# Designing a minibinder for a Chloroflexia glutaredoxin family protein

The target is a glutaredoxin family protein from a Chloroflexia bacterium. The site comprises a short helix and nearby loops, and the binder has 79 residues.

Target sequence: MPNMQSKPILYTQADCAESAKVRSWLTDHGIDFTERDASADVEAAQTLAATGTFATPLLVTEKTKVLGFRPEALEVALQLSG

Starting binder: QSKKEKKLYEVFAEMLKFLRSGTPSESEIDSMQNLITRLMAIFAKEGKLKLKIKPKKRSKKSPKELKKILKENIKILKN

Structure prediction before any mutation:
Amino acid sequence: MPNMQSKPILYTQADCAESAKVRSWLTDHGIDFTERDASADVEAAQTLAATGTFATPLLVTEKTKVLGFRPEALEVALQLSG
Amino acid sequence: QSKKEKKLYEVFAEMLKFLRSGTPSESEIDSMQNLITRLMAIFAKEGKLKLKIKPKKRSKKSPKELKKILKENIKILKN
């Protein structure tokens, strides 16, 4: 079945060590994702604010959001165990 | 531009509301400080905001200090 879900979006910011950890983790797992830098793009910051959080990294999928570097939650959100 | 300024105003307003209504974690405070600093720098480069943090190394700010910075810049962005 072709991937019918939108690509996950990773909201990051500059000088954020946890953002770098999630980015590396996604890359190492071969995840195709879009990154938006909330510290450089006011529209990305606005979207982050709408989620009710101001912390990064935030991985957003169609079904859920994962805040921080939490590999188990990332695996669930990205349906990697299937 | 007025669209980007409105969006920044809304972001800063939501940050101020967040700081007033709860007990932010240290990671939330650090994240907001970095976002505020960097977003202000973008708009200061365009001549819209006076950025007062430029000459200093990054220092941690308290929630009280962040509220003060946000109130000041919200007032500027409202005009």

All structures here are computed, and every effect on binding is a prediction rather than a measurement. Each step makes substitutions in the reference, the best binder so far. Their individual effects cannot be separated.

## Step 1: L8R, M15E, R38K, L39E

Q: What do charged substitutions in helices 1 and 2 do?

A: They are predicted to weaken binding greatly, and no reliable complex emerges. In the reference, L8 rests on target V42, M15 on target F54, and L39 grazes target V42 and A45. Placing charges against these nonpolar groups is probably costly.

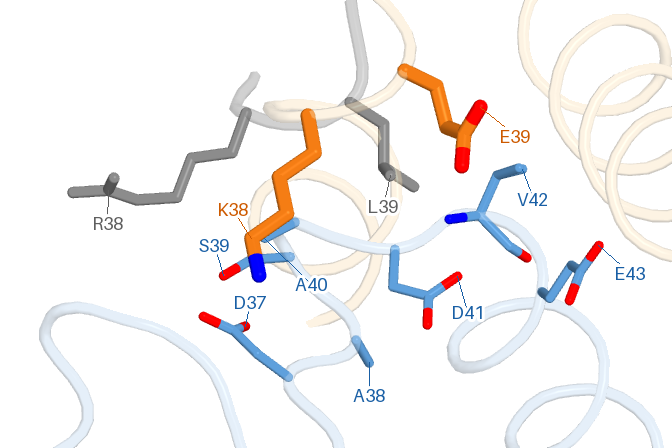
R38K and L39E, overlaid on the earlier pose near target S39 and V42, with old side chains gray, new ones orange and target residues blue. In every panel, a dashed line is a polar contact in that particular model; the text follows the consensus of the predictions, so the two can differ.

## Step 2: K7R, L8V, S31N, R38E

Q: How do these changes across both helices fare?

A: Predicted affinity is far lower, with no dependable pose. R38E puts a negative charge where arginine pairs with target D15, so repulsion is plausible. S31N may also disturb serine's hydrogen bonds to target Q13 and the F54 backbone.

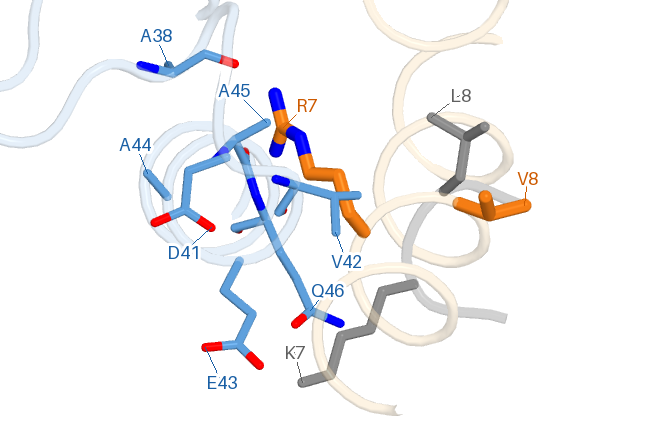
K7R and L8V, overlaid on the earlier pose near target V42, E43 and Q46.

## Step 3: K3R, K7I, I42K, I53V

Q: What follows from rearranging the binder's positive charges?

A: The set is expected to enhance affinity and becomes the reference. In helix 1, I7 keeps lysine's packing against target V42 and Q46, while R3 takes over the salt bridge to target E43. This may give each partner a better-suited side chain. Binder K42 touches target A40, as isoleucine did, and loop residue V53 has no lasting target contact.

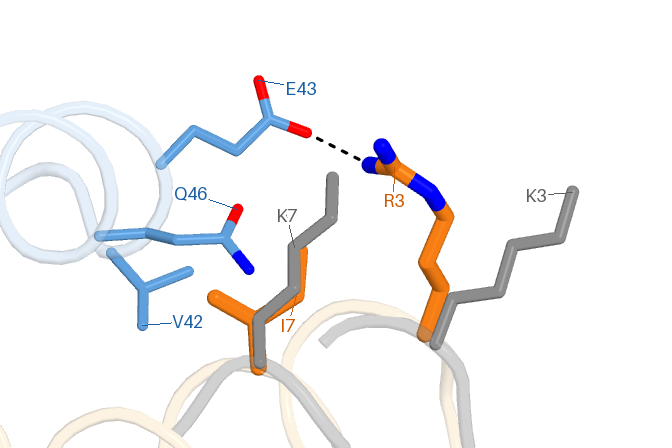
K7I and K3R beside target V42, E43 and Q46.

## Step 4: V11A, E14K, F18Y, N34V

Q: What happens when helix 1 changes along with position 34?

A: Predicted affinity falls sharply. A11 loses valine's packing on target A45 and Q46, Y18 leaves target F54, and V34 cannot make asparagine's hydrogen bonds to target Q13 and the A14 backbone. These losses apparently outweigh K14's new packing on target A49 and F54.

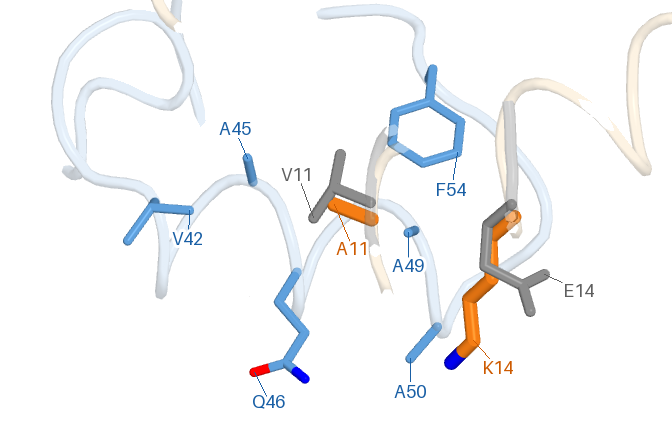
V11A and E14K near target A45, Q46, A49 and F54.

## Step 5: E14L, F18K, L35I, R38H

Q: What does another combination at positions 14 and 18 bring?

A: This group is predicted to strengthen binding and is carried forward. L14 packs against target F54, which glutamate only brushed, and leucine plausibly suits that ring better. K18 trades ring contact for a hydrogen bond to the target's G52 backbone.

In helix 2, I35 keeps only target A38 among leucine's partners, and H38 replaces the salt bridge to target D15 with a hydrogen bond. The unchanged binder E28 now packs on F54 and bonds to its backbone.

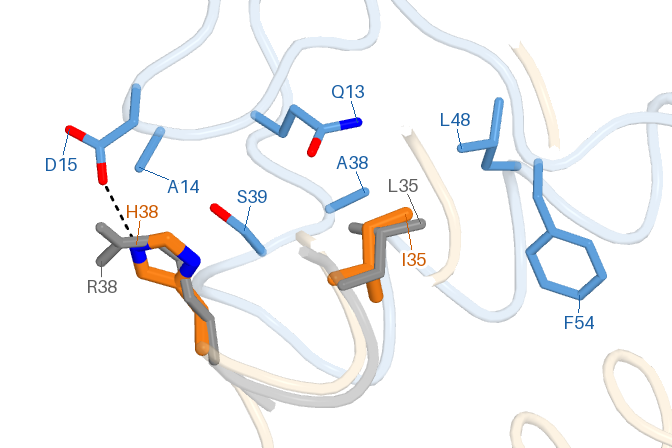
L35I and R38H near target Q13, D15, A38 and S39.

## Step 6: V11G, M15W, H38K

Q: How do glycine and tryptophan behave in helix 1, with lysine in helix 2?

A: The variant is expected to reduce affinity greatly. G11 gives up valine's packing, and glycine tends to destabilize helices. W15 reaches target L48 and A49 instead of F54, while binder L14 also leaves F54 and E10 loses its bond to target Q46. K38's salt bridge to target D15 seemingly cannot compensate.

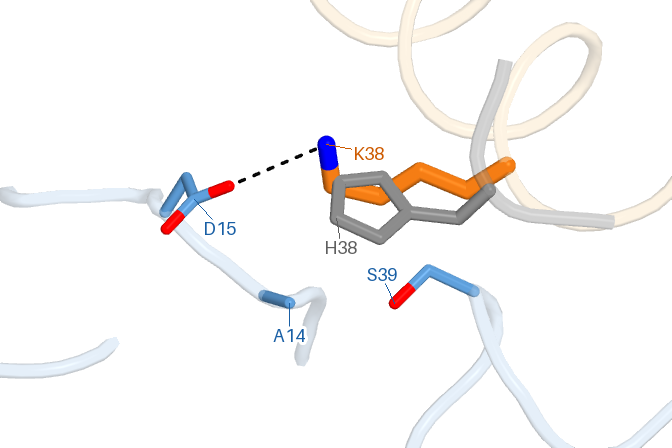
H38K beside target A14, D15 and S39.

## Step 7: I7V, E10D, K42R

Q: What comes of three conservative substitutions?

A: Predicted affinity is essentially unchanged, so the reference stays. V7 keeps isoleucine's partners. The shorter D10 loses the hydrogen bond to target Q46, while R42 gains one to the target's A40 backbone. These effects may cancel, or each may be small.

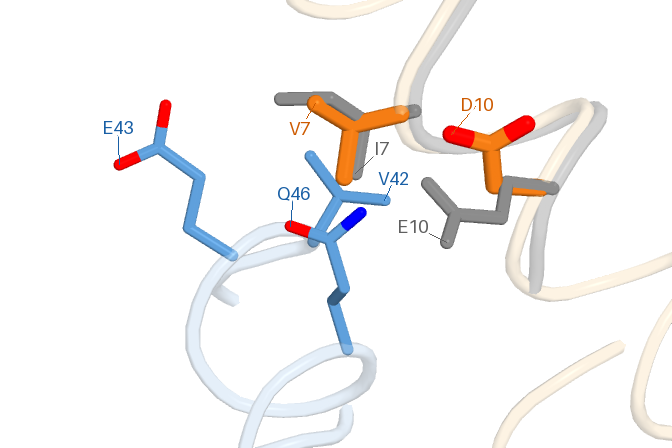
I7V and E10D beside target V42, E43 and Q46.

## Step 8: I7A, E28S, L39F, F43Y

Q: What if two side chains shrink and two grow?

A: Predicted affinity is much lower. F39 touches more of the target than leucine does, but A7 retains only target V42, Y43 nearly loses that residue, and S28 gives up glutamate's bond to the target's F54 backbone. Broader contact in one place need not mean a better fit.

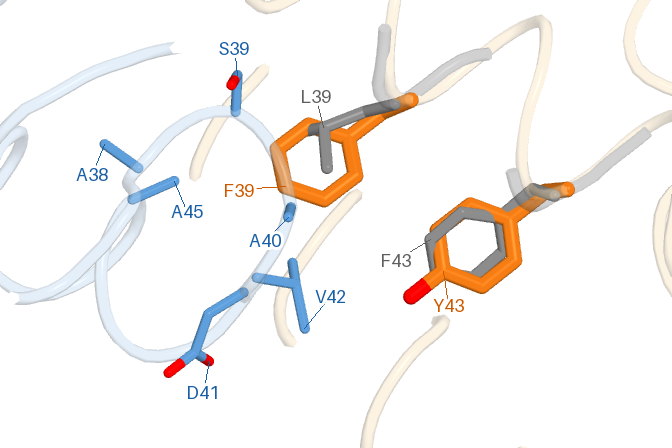
L39F and F43Y near target A38, S39, A40 and V42.

## Step 9: K4Q, I7V, M32S, N34W

Q: How does the binder respond to two changes in each contacting helix?

A: A large drop in affinity is predicted. Q4 and V7 preserve their contacts, which points toward helix 2. There S32 scarcely reaches target F54, where methionine packed, and W34 loses asparagine's hydrogen bond to target Q13. Binder E28 also lets go of F54.

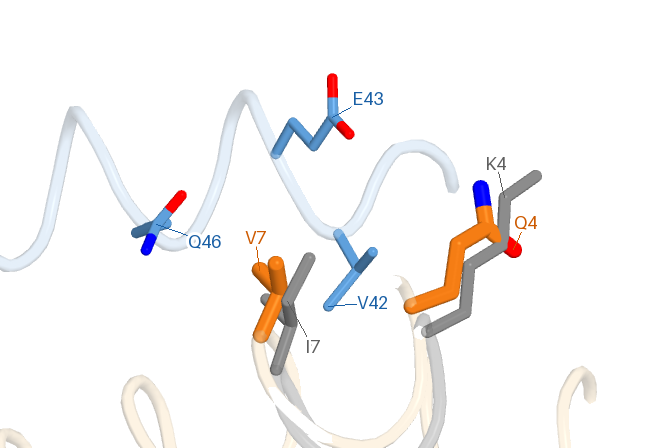
I7V and K4Q beside target V42, E43 and Q46.

## Step 10: T23L, A41L, R58T

Q: What about substitutions outside the interface?

A: Predicted affinity is higher, and this becomes the reference. Loop positions 23 and 58 and helix 2 position 41 make no stable target contact before or after, so contacts do not explain the gain. An effect on the binder's own fold is possible.

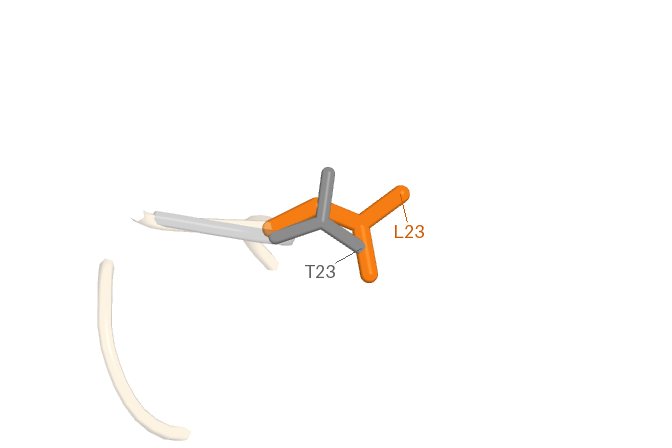
T23L, with no target residue near enough to be drawn.

## Step 11: E10R, E28D, K42H, F43L

Q: What results from a charge reversal and three other interface changes?

A: They are expected to reduce affinity severely, leaving no trustworthy pose. D28 may be too short to reach the target's F54 backbone, and L43 may cover target V42 less well than phenylalanine. Without a pose, these remain guesses.

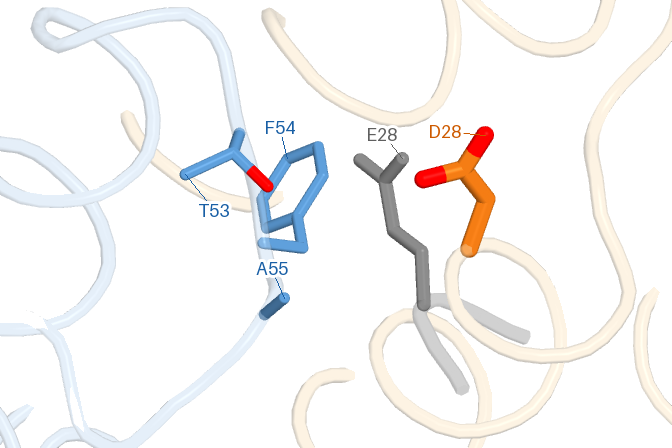
E28D, overlaid on the earlier pose near target T53, F54 and A55.

## Step 12: L8F, E10D, L14Y, M15Y

Q: How does a more aromatic helix 1 fare?

A: It is predicted to weaken binding greatly. F8 still meets target V42, and Y14 adds a bond to the target's A49 backbone. However, Y15 barely reaches target F54, D10 loses its bond to target Q46, and binder K18 and E28 lose their bonds to the target backbone. The rigid rings may fit poorly around F54.

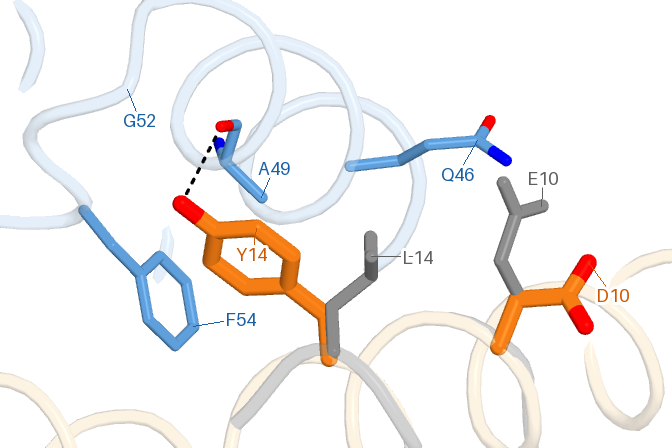
L14Y and E10D near target Q46, A49 and F54.

## Step 13: S31Y, M32F, N34S, K42W

Q: What do three aromatics and a serine do in helix 2?

A: Predicted affinity drops steeply. Y31 packs against target L48 and F54 through T56, but serine's hydrogen bonds disappear, as do those of N34. F32 stays on target F54, while W42 hardly touches target A40. Added bulk seems a poor replacement for the polar network.

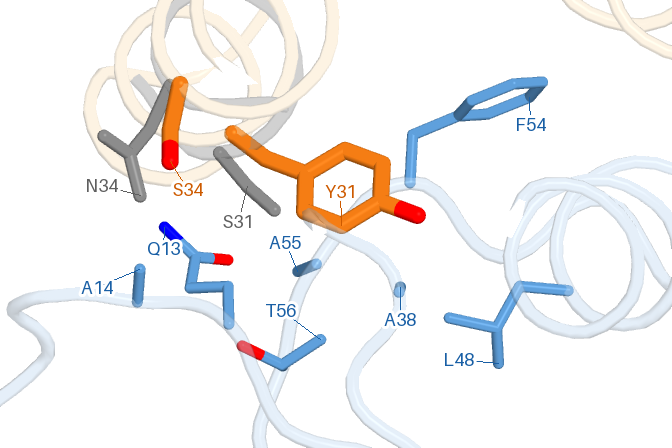
S31Y and N34S near target Q13, A14, F54 and T56.

## Step 14: M32I, G47S, I69V

Q: What follows from changes in helix 2, a loop and helix 3?

A: Predicted affinity is lower. Only position 32 touches the target. Isoleucine still packs on target F54, but neighboring binder S31 loses its bond to that residue's backbone. The branched side chain may shift the local fit, though the distant substitutions could also matter.

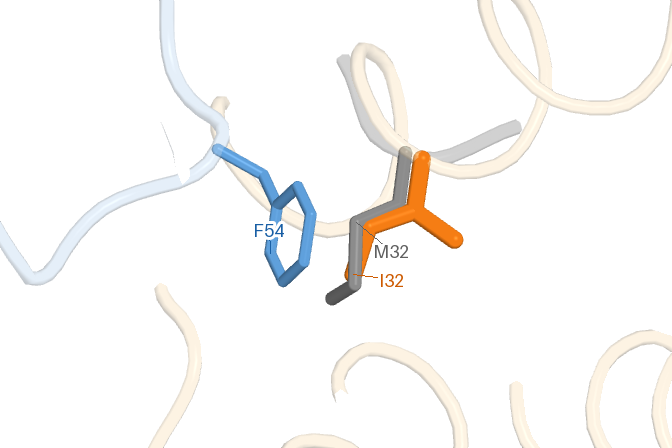
M32I beside target F54.

## Step 15: E28T, S31F, I35N, H38D

Q: How does reworking one face of helix 2 turn out?

A: The combination is predicted to weaken binding drastically, and no credible complex forms. F31 cannot make serine's hydrogen bonds, N35 puts a polar group where isoleucine meets target A38, and D38 probably repels target D15.

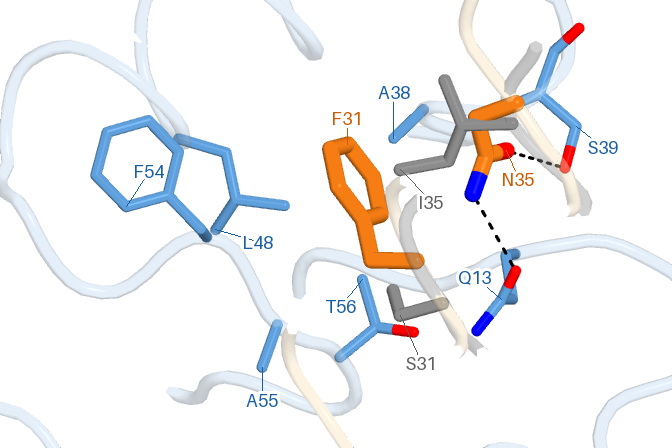
S31F and I35N, overlaid on the earlier pose near target Q13, A38 and F54.

## Step 16: I7V, M15Q, E28Q, N34Y

Q: What do two glutamines bring, alongside valine and tyrosine?

A: Predicted affinity is far lower. Q15 still touches target F54, but Q28 only skims that loop, and binder L14 and S31 lose their F54 contacts. Y34 gains a hydrogen bond to target D15 while dropping the one to target Q13, and binder H38 loses its own to D15. The rearranged network appears less favorable.

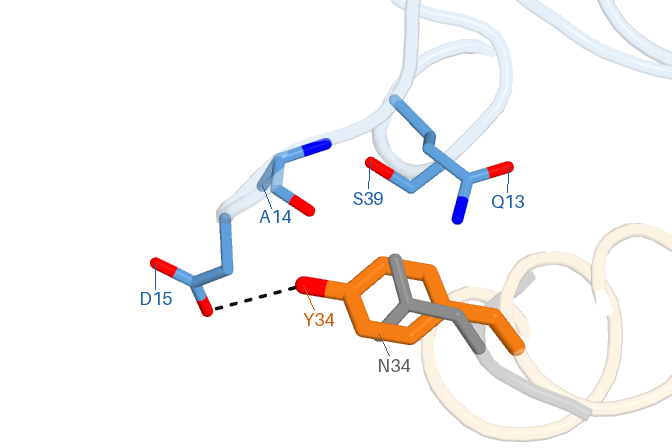
N34Y beside target Q13, A14, D15 and S39.

## Step 17: S31D, M32I, H38N, F43H

Q: What happens with a different polar pattern along helix 2?

A: It is expected to reduce affinity greatly, with no reliable pose. D31 introduces charge at a closely fitted hydrogen-bonding position, and H43 offers target V42 a more polar ring. Either could contribute.

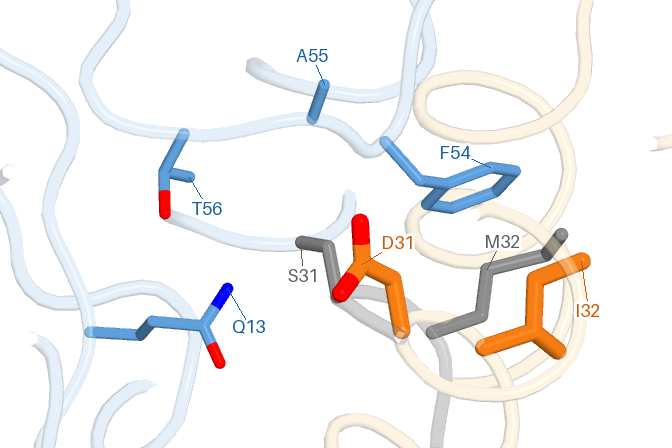
S31D and M32I, overlaid on the earlier pose near target Q13 and F54.

## What the predictions favor

The best design comes from step 10 and also carries the substitutions of steps 3 and 5. Its modeled interface is confident, and its predicted affinity is much higher than the starting binder's.

Final binder: QSRKEKILYEVFALMLKKLRSGLPSESEIDSMQNIITHLMLKFAKEGKLKLKVKPKKTSKKSPKELKKILKENIKILKN

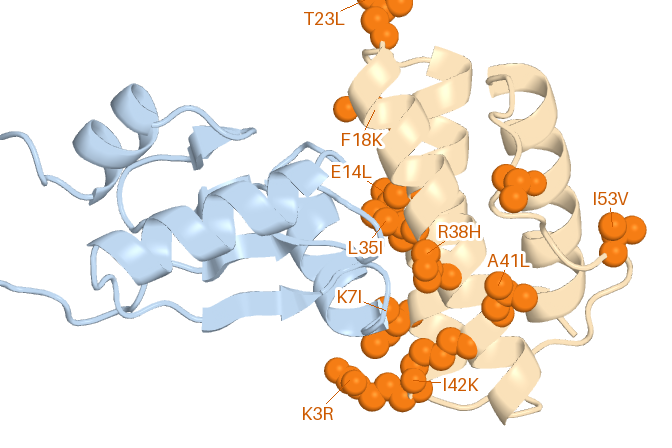
The final complex, with the target pale blue, the binder pale orange and side chains that differ from the start as orange spheres.

The predictions favor nonpolar cover for two patches. Binder I7, L8, V11, L39 and F43 gather around target V42 and its neighbors, while binder L14, M15 and M32 surround target F54.

Polar side chains complete the fit. Binder E28 and S31 bond to the target's F54 backbone, S31 and N34 to target Q13, and K18 to the target's G52 backbone. Binder R3 pairs with target E43, and H38 donates or shares a hydrogen bond with target D15.

Although always tested in groups, the changes to avoid appear to be charges against the nonpolar patches, acids facing target D15, shrinking binder V11 or E28, and aromatics at binder positions 15, 31 or 34.